Substitutions in a nanobody against a DUF2442 protein

The target is a DUF2442 domain-containing protein from Spirochaetales: MYIKDGICYAGELVPEIEVSSIKILDDGMLLVEFSTGETRLFDVTSLLGKGSAFAPLAKEENRLTAKVTHGFVSWLDGEIDIAPETLYAESFKYSKEDYA

The starting binder is a 126-residue nanobody: QVQLVESGGALVQPGGSLRLSCAASGFTSRIIPHLWYRQAPGKEREWVAAIMIPRGRTTYEDSVKGRFTISRDDARNTVYLQMNSLKPEDTAVYYCAAKTISILYDSDEIRVKKHWGQGTQVTVSS

Co-folded model of the target and the binder:
Amino acid sequence: MYIKDGICYAGELVPEIEVSSIKILDDGMLLVEFSTGETRLFDVTSLLGKGSAFAPLAKEENRLTAKVTHGFVSWLDGEIDIAPETLYAESFKYSKEDYA
Amino acid sequence: QVQLVESGGALVQPGGSLRLSCAASGFTSRIIPHLWYRQAPGKEREWVAAIMIPRGRTTYEDSVKGRFTISRDDARNTVYLQMNSLKPEDTAVYYCAAKTISILYDSDEIRVKKHWGQGTQVTVSS
Repeated sequence: MYIKDGICYAGELVPEIEVSSIKILDDGMLLVEFSTGETRLFDVTSLLGKGSAFAPLAKEENRLTAKVTHGFVSWLDGEIDIAPETLYAESFKYSKEDYA
Repeated sequence: QVQLVESGGALVQPGGSLRLSCAASGFTSRIIPHLWYRQAPGKEREWVAAIMIPRGRTTYEDSVKGRFTISRDDARNTVYLQMNSLKPEDTAVYYCAAKTISILYDSDEIRVKKHWGQGTQVTVSS
């Protein structure tokens, strides 16, 4: 979708970002592999201030329920989820060289 | 050795202000978030605020939004919590925390470590 001369046009769709896999790390951190081929780090703490719906993620037992479903990350059997684009925007780059 | 040292806790009246400091030293790994927690008597420790180092994005627990501000002075490796419009329910020991990432030996295993300060007492009482 794009705008030209103030008119909205249907354009060629860019493939949506999806989550391919996750690895649960300690203390609310996730290592996230995206459909872009990137591996990034995400801290669940970044969600705690986004609204009361994310408040249950303050507890470790709830954070441990993280899984990938249909390209989304969810917790508590789907009661809490996050759009892959938002997850990507809130994550940060991970490189072995940066931590070696 | 890694250390987080809080300071600035005091007794203040309702409506008052305090600024807590958390000085970090000895960290060789990149600190990803700095966080503040608090623990009131007889209650569980609860998260209060965080600052995410790569972008400096801040997040707050709902009950402190608009009253508390977390900030960071990179030159001093210090994180602050400015607390305004204090209420008796803000009475607690305030803890600074930081998370770091390390890679274990010859593996791809990633370890997350959470480091705690000793805590500083904030008492809001008339």

The site on the target combines acidic residues (Asp27, Asp43, Glu90), aliphatic strand residues (Leu25, Met29, Leu31, Leu41) and an aromatic stretch (Phe92, Tyr94, Tyr99). Numbering runs sequentially along each chain and follows no antibody scheme. All structures and binding outcomes here are computed, and none has been measured.

Each nanobody mutant is compared with the reference, the best design so far.

Is phenylalanine in place of Met52, a CDR2 residue resting against target Ser46, an improvement on the start?

Result: Yes, predicted binding improves, and this mutant becomes the reference. Phe52 keeps that contact and reaches target Asp43 and Phe92, although binder Leu35 leaves target Thr45. The broad ring probably fills the space better.

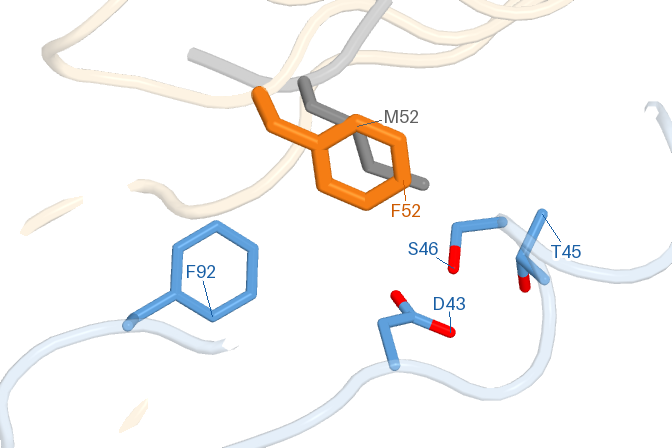
Phenylalanine in place of Met52, with the old side chain gray, the new one orange, and target Asp43, Thr45, Ser46 and Phe92 blue. Throughout, dashed lines are the polar contacts of just the one model drawn; the description keeps to bonds found in a majority of the models.

Binder Asp108, in CDR3, forms a salt bridge with target Lys96. Does predicted binding go down with phenylalanine in its place?

Result: No, it stays about level, and Asp108 is kept. The ring lies against the same lysine, so packing may make up for the lost charge pair.

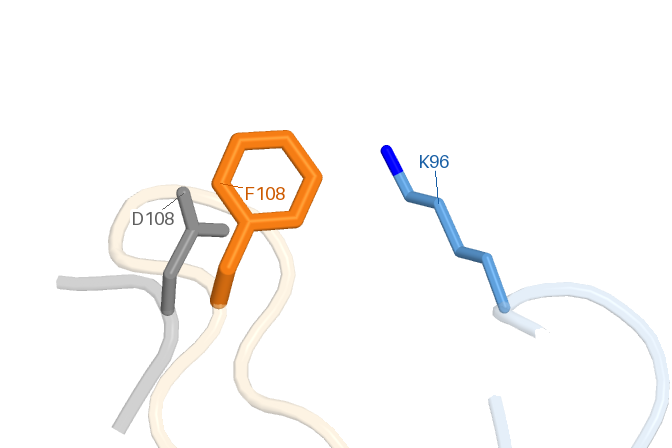
Phenylalanine in place of Asp108, beside target Lys96.

Binder Lys99, in CDR3, forms salt bridges with target Asp27 and Asp43 and hydrogen bonds to Thr45 and the Asp27 backbone. What does arginine in its place do?

Result: It severely erodes predicted binding. No reliable bound structure emerges, so there are no contacts to interpret, but positive charge alone appears insufficient.

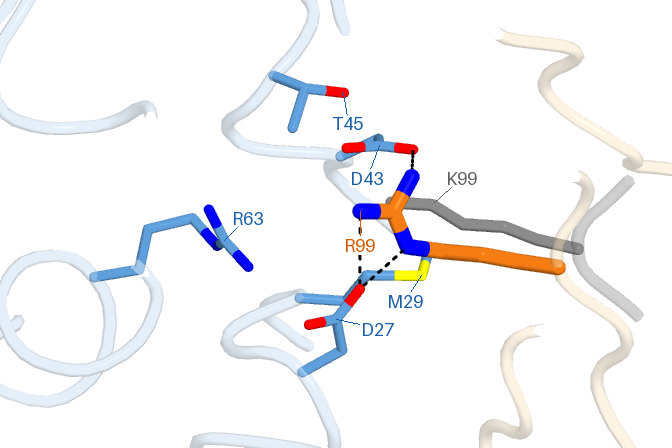
Arginine in place of Lys99, with target Asp27, Asp43 and Thr45.

Binder Ile101, in CDR3, touches target Met29, Leu41 and Tyr99. Is leucine in its place expected to strengthen, weaken or preserve binding?

Result: It preserves binding, by this estimate, and the reference stands. Leucine loses the methionine contact but keeps the other two, which seems enough for a similarly sized hydrophobic side chain.

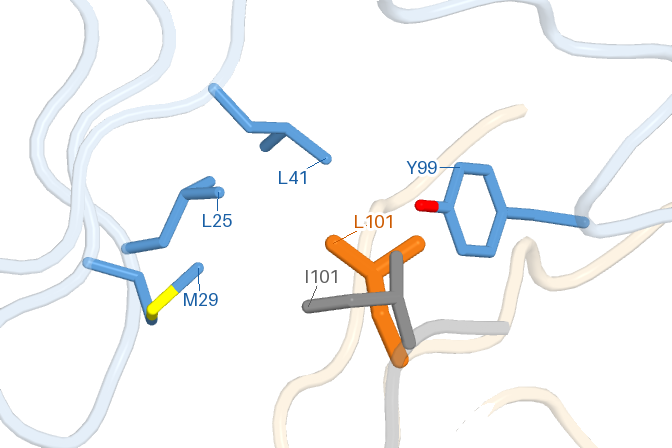
Leucine in place of Ile101, with target Met29, Leu41 and Tyr99.

In CDR3, Ile103 touches target Tyr94, Lys96 and Tyr99, while Ile110 touches target Leu25, Leu31 and Tyr94. Is predicted affinity lost with proline in place of Ile103 and tyrosine in place of Ile110?

Result: Yes, the predicted loss is large. Pro103 lets go of target Tyr94, while Tyr110 adds target Lys96. Proline may constrain the loop, or tyrosine may fit the hydrophobic patch poorly, but their effects cannot be separated.

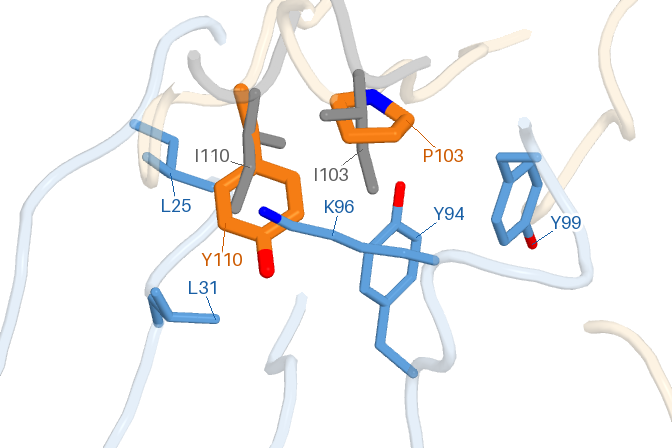
Proline in place of Ile103 and tyrosine in place of Ile110, with target Leu25, Leu31, Tyr94, Lys96 and Tyr99.

Is arginine in place of Phe52, which meets target Asp43, Ser46 and Phe92, an improvement on the reference?

Result: No, it is predicted to be a big step backward. Arg52 gains a salt bridge and a backbone hydrogen bond with target Glu90 but abandons Asp43 and Ser46. New polar bonds apparently cannot replace the packing of a nonpolar side chain here.

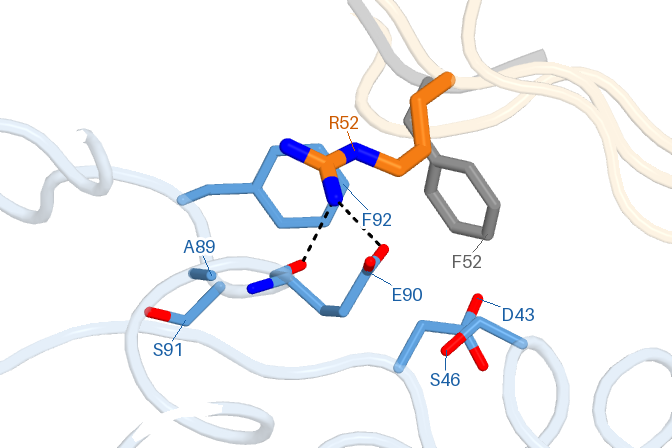
Arginine in place of Phe52, with target Asp43, Ser46, Glu90 and Phe92.

Binder Lys99 pairs with target Asp27 and Asp43, and binder Ile103 lies against target Tyr94, Lys96 and Tyr99. Does predicted binding fall with tyrosine in place of Lys99 and tryptophan in place of Ile103?

Result: Yes, it falls steeply, and the mutant cannot be placed on the target with confidence. Removing the aspartates' positive partner is a plausible cause, though the bulky tryptophan may contribute.

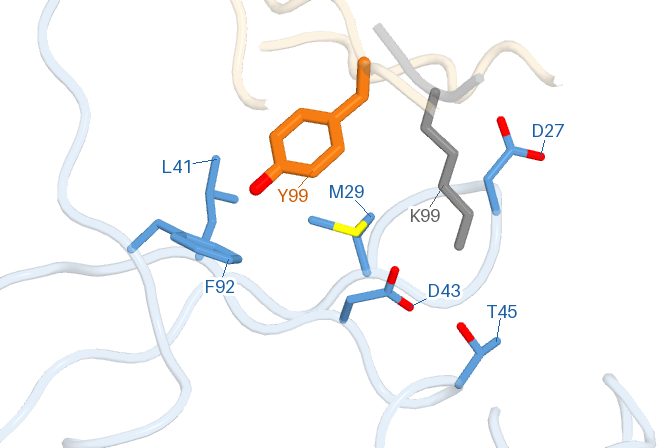
Tyrosine in place of Lys99, with target Asp27, Met29 and Asp43.

In CDR1, Pro33 only grazes target Asp43, and His34 has no consistent target contact. What is the effect of isoleucine in place of Pro33 and methionine in place of His34?

Result: The pair boosts predicted binding, and both join the reference. Ile33 settles against target Asp43, and binder Ile32 and Lys99 gain contact with target Met29. Met34 still has no steady partner on the target. The loop may sit more snugly, through either substitution or both.

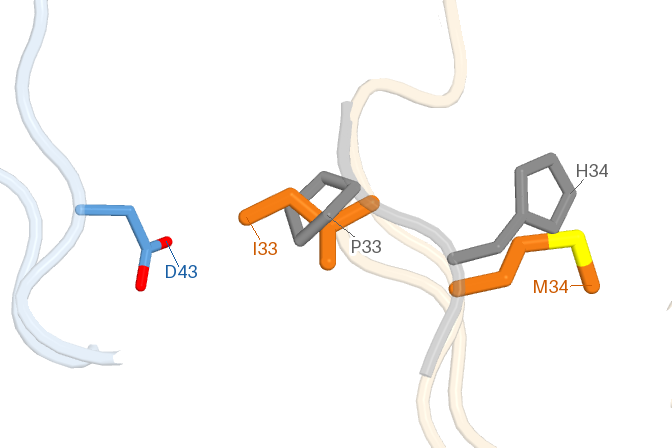
Isoleucine in place of Pro33 and methionine in place of His34, with target Asp43.

Binder Lys99 now touches target Met29 as well as bridging Asp27 and Asp43. In this setting, is arginine in its place expected to strengthen, weaken or preserve binding?

Result: It weakens binding greatly, by this estimate. Arginine keeps both salt bridges but loses the hydrogen bond to the target's Asp27 backbone and the packing against Asp27 and Met29. Lysine's compact tip probably fits where a wide, flat guanidinium group does not.

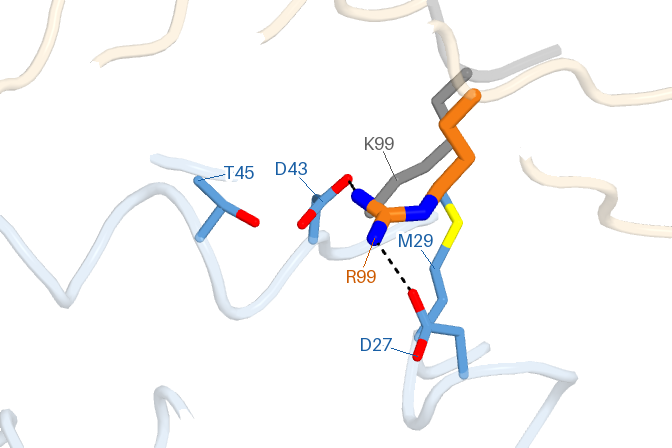
Arginine in place of Lys99, with target Asp27, Met29, Asp43 and Thr45.

Arg57 in CDR2 pairs with target Glu90, and Val112 in CDR3 sits against target Leu25, Asp26 and Met29. Is predicted affinity lost with histidine in place of Arg57 and lysine in place of Val112?

Result: Yes, predicted affinity drops sharply, with no dependable model of the complex. Losing a salt bridge and pushing a charge into a largely hydrophobic spot could each be responsible.

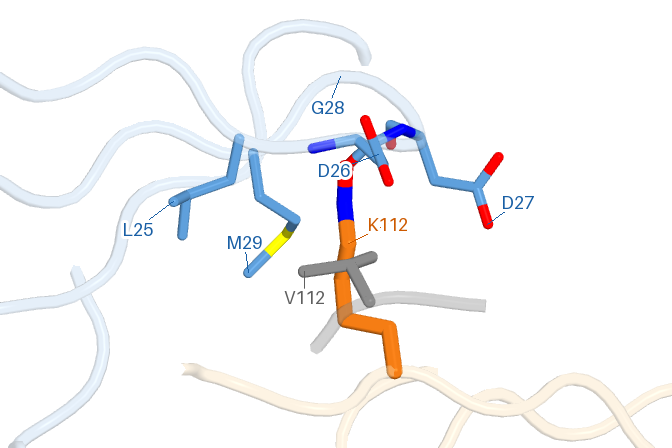
Lysine in place of Val112, with target Leu25, Asp26 and Met29.

Binder Ile33 touches target Asp43, and binder Ile101 touches target Met29, Leu41 and Tyr99. Is leucine in place of Ile33, with phenylalanine in place of Ile101, an improvement?

Result: No, the prediction is far worse. Leu33 moves to target Met29 and Phe92, while Phe101 keeps the old partners. The whole nanobody shifts, and its framework Trp47 loses target Thr45 and Leu48. One or both new shapes may disturb how it sits.

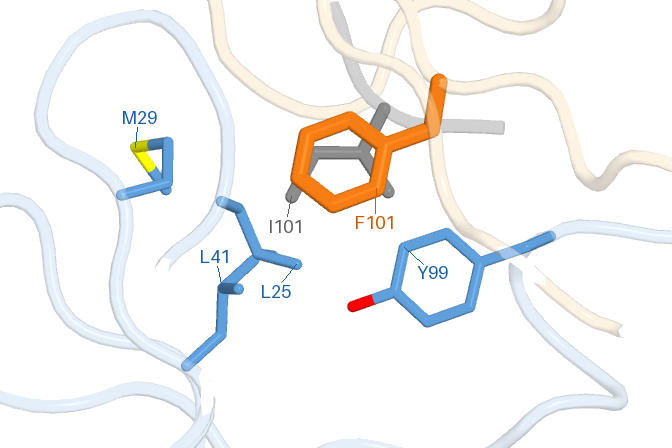
Phenylalanine in place of Ile101, with target Met29, Leu41 and Tyr99.

Starting from those same isoleucines and contacts, does predicted binding go down with phenylalanine in place of Ile33 and leucine in place of Ile101?

Result: Yes, it goes down a long way. Phe33 adds target Met29 and Phe92, but binder residues 99 and 101 both lose Met29. Leu101 alone makes little difference in an earlier reference, so crowding by Phe33 is the likelier cause.

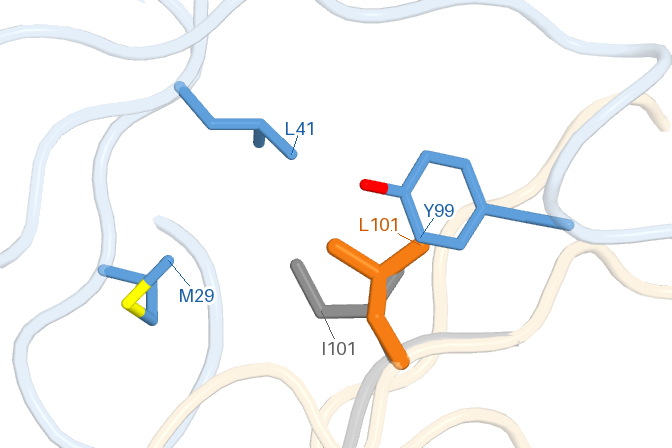
Leucine in place of Ile101, with target Met29, Leu41 and Tyr99.

Binder Arg55, in CDR2, lies near target Arg40. How does aspartate in its place change predicted binding?

Result: It boosts predicted binding, and Asp55 enters the reference. The aspartate merely brushes target Phe92 and makes no salt bridge, so the gain probably comes from removing repulsion between two positive charges.

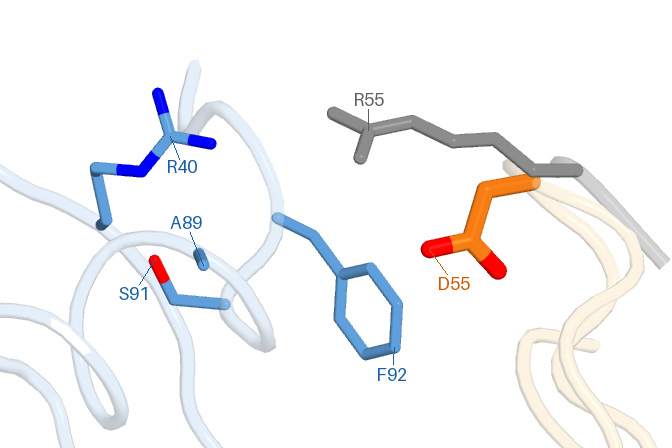
Aspartate in place of Arg55, with target Arg40 and Phe92.

Is leucine in place of Pro54, a CDR2 residue leaning on target Phe92, expected to strengthen, weaken or preserve binding?

Result: It preserves binding, by this estimate, and Pro54 stays. Leucine meets the same ring while nearby contacts reshuffle, suggesting that either nonpolar residue can serve.

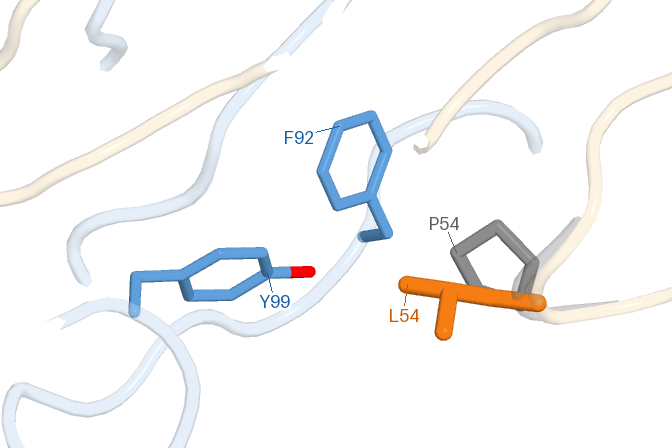
Leucine in place of Pro54, with target Phe92 and Tyr99.

Binder Arg57 now hydrogen bonds to target Ser46 and the Glu90 backbone, besides packing and forming a salt bridge with Glu90. Is predicted affinity lost with glutamate in its place?

Result: Yes, predicted affinity is lower. Those bonds disappear and Glu57 puts a negative charge near target Glu90, which plausibly explains the decline.

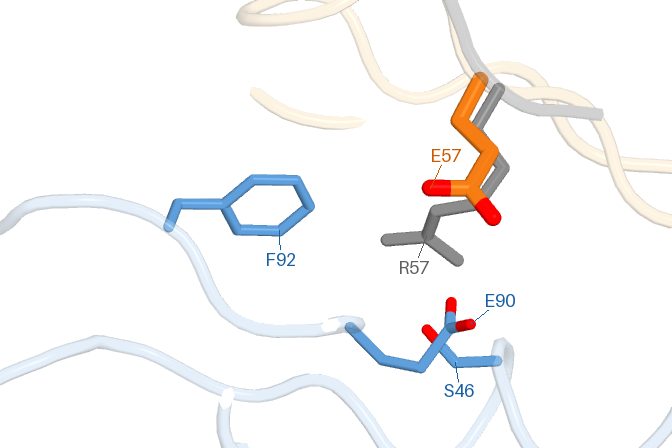
Glutamate in place of Arg57, with target Ser46, Glu90 and Phe92.

Is serine in place of Arg57, that same partner of target Ser46 and Glu90, an improvement?

Result: No, it is a large step backward in predicted binding. Ser57 touches only target Phe92, and binder Phe52 loses target Thr45 and Ser46. Neutral serine fares worse than glutamate, so losing the arginine's bonds and reach probably matters more than repulsion.

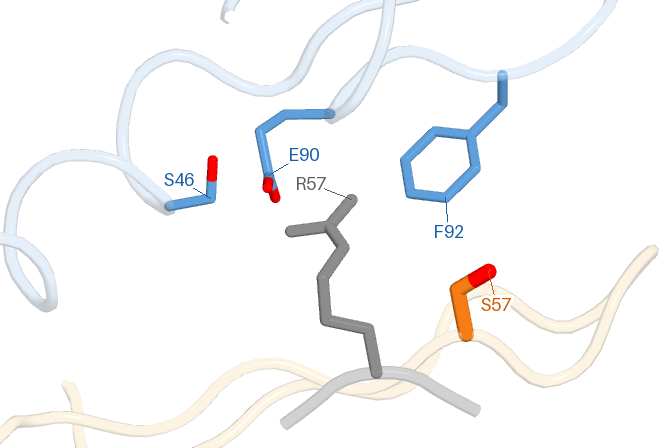
Serine in place of Arg57, with target Ser46, Glu90 and Phe92.

The best design of the series carries Ile33, Met34, Phe52 and Asp55. It is predicted to bind far better than the start, and its interface is modelled with confidence.

Its sequence is: QVQLVESGGALVQPGGSLRLSCAASGFTSRIIIMLWYRQAPGKEREWVAAIFIPDGRTTYEDSVKGRFTISRDDARNTVYLQMNSLKPEDTAVYYCAAKTISILYDSDEIRVKKHWGQGTQVTVSS

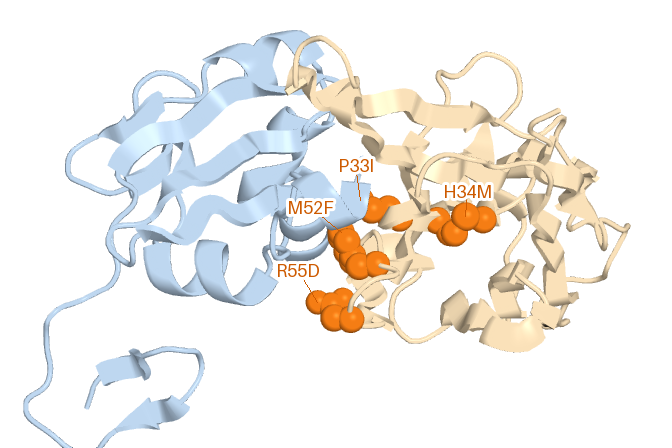
The final complex, with the target pale blue, the binder pale orange and side chains that differ from the start as orange spheres.

What does this target want from a binder? The predictions favor specific positive side chains facing its acidic residues: lysine at binder position 99 for target Asp27 and Asp43, and arginine at 57 for target Glu90. Binder Lys114 adds another modelled salt bridge to target Asp27, though it is never varied. At binder position 55, near target Arg40, aspartate is favored over arginine.

Around those charges, the predictions favor closely fitted nonpolar packing. In the binder, that means phenylalanine at 52, Ile33 together with Met34, and isoleucine or leucine at 101. Binder Ile103, Ile110 and Val112 cover the target's hydrophobic strands and tyrosines and seem worth keeping, though each is changed only in a double mutant. Positions 54 and 108 each tolerate the one alternative tried.

The predictions argue against arginine at binder positions 52 and 99, against giving up Arg57 and, less directly, against a bulky ring at 33. An added contact is a poor reason to keep a substitution if it displaces the packing and hydrogen bonds already there.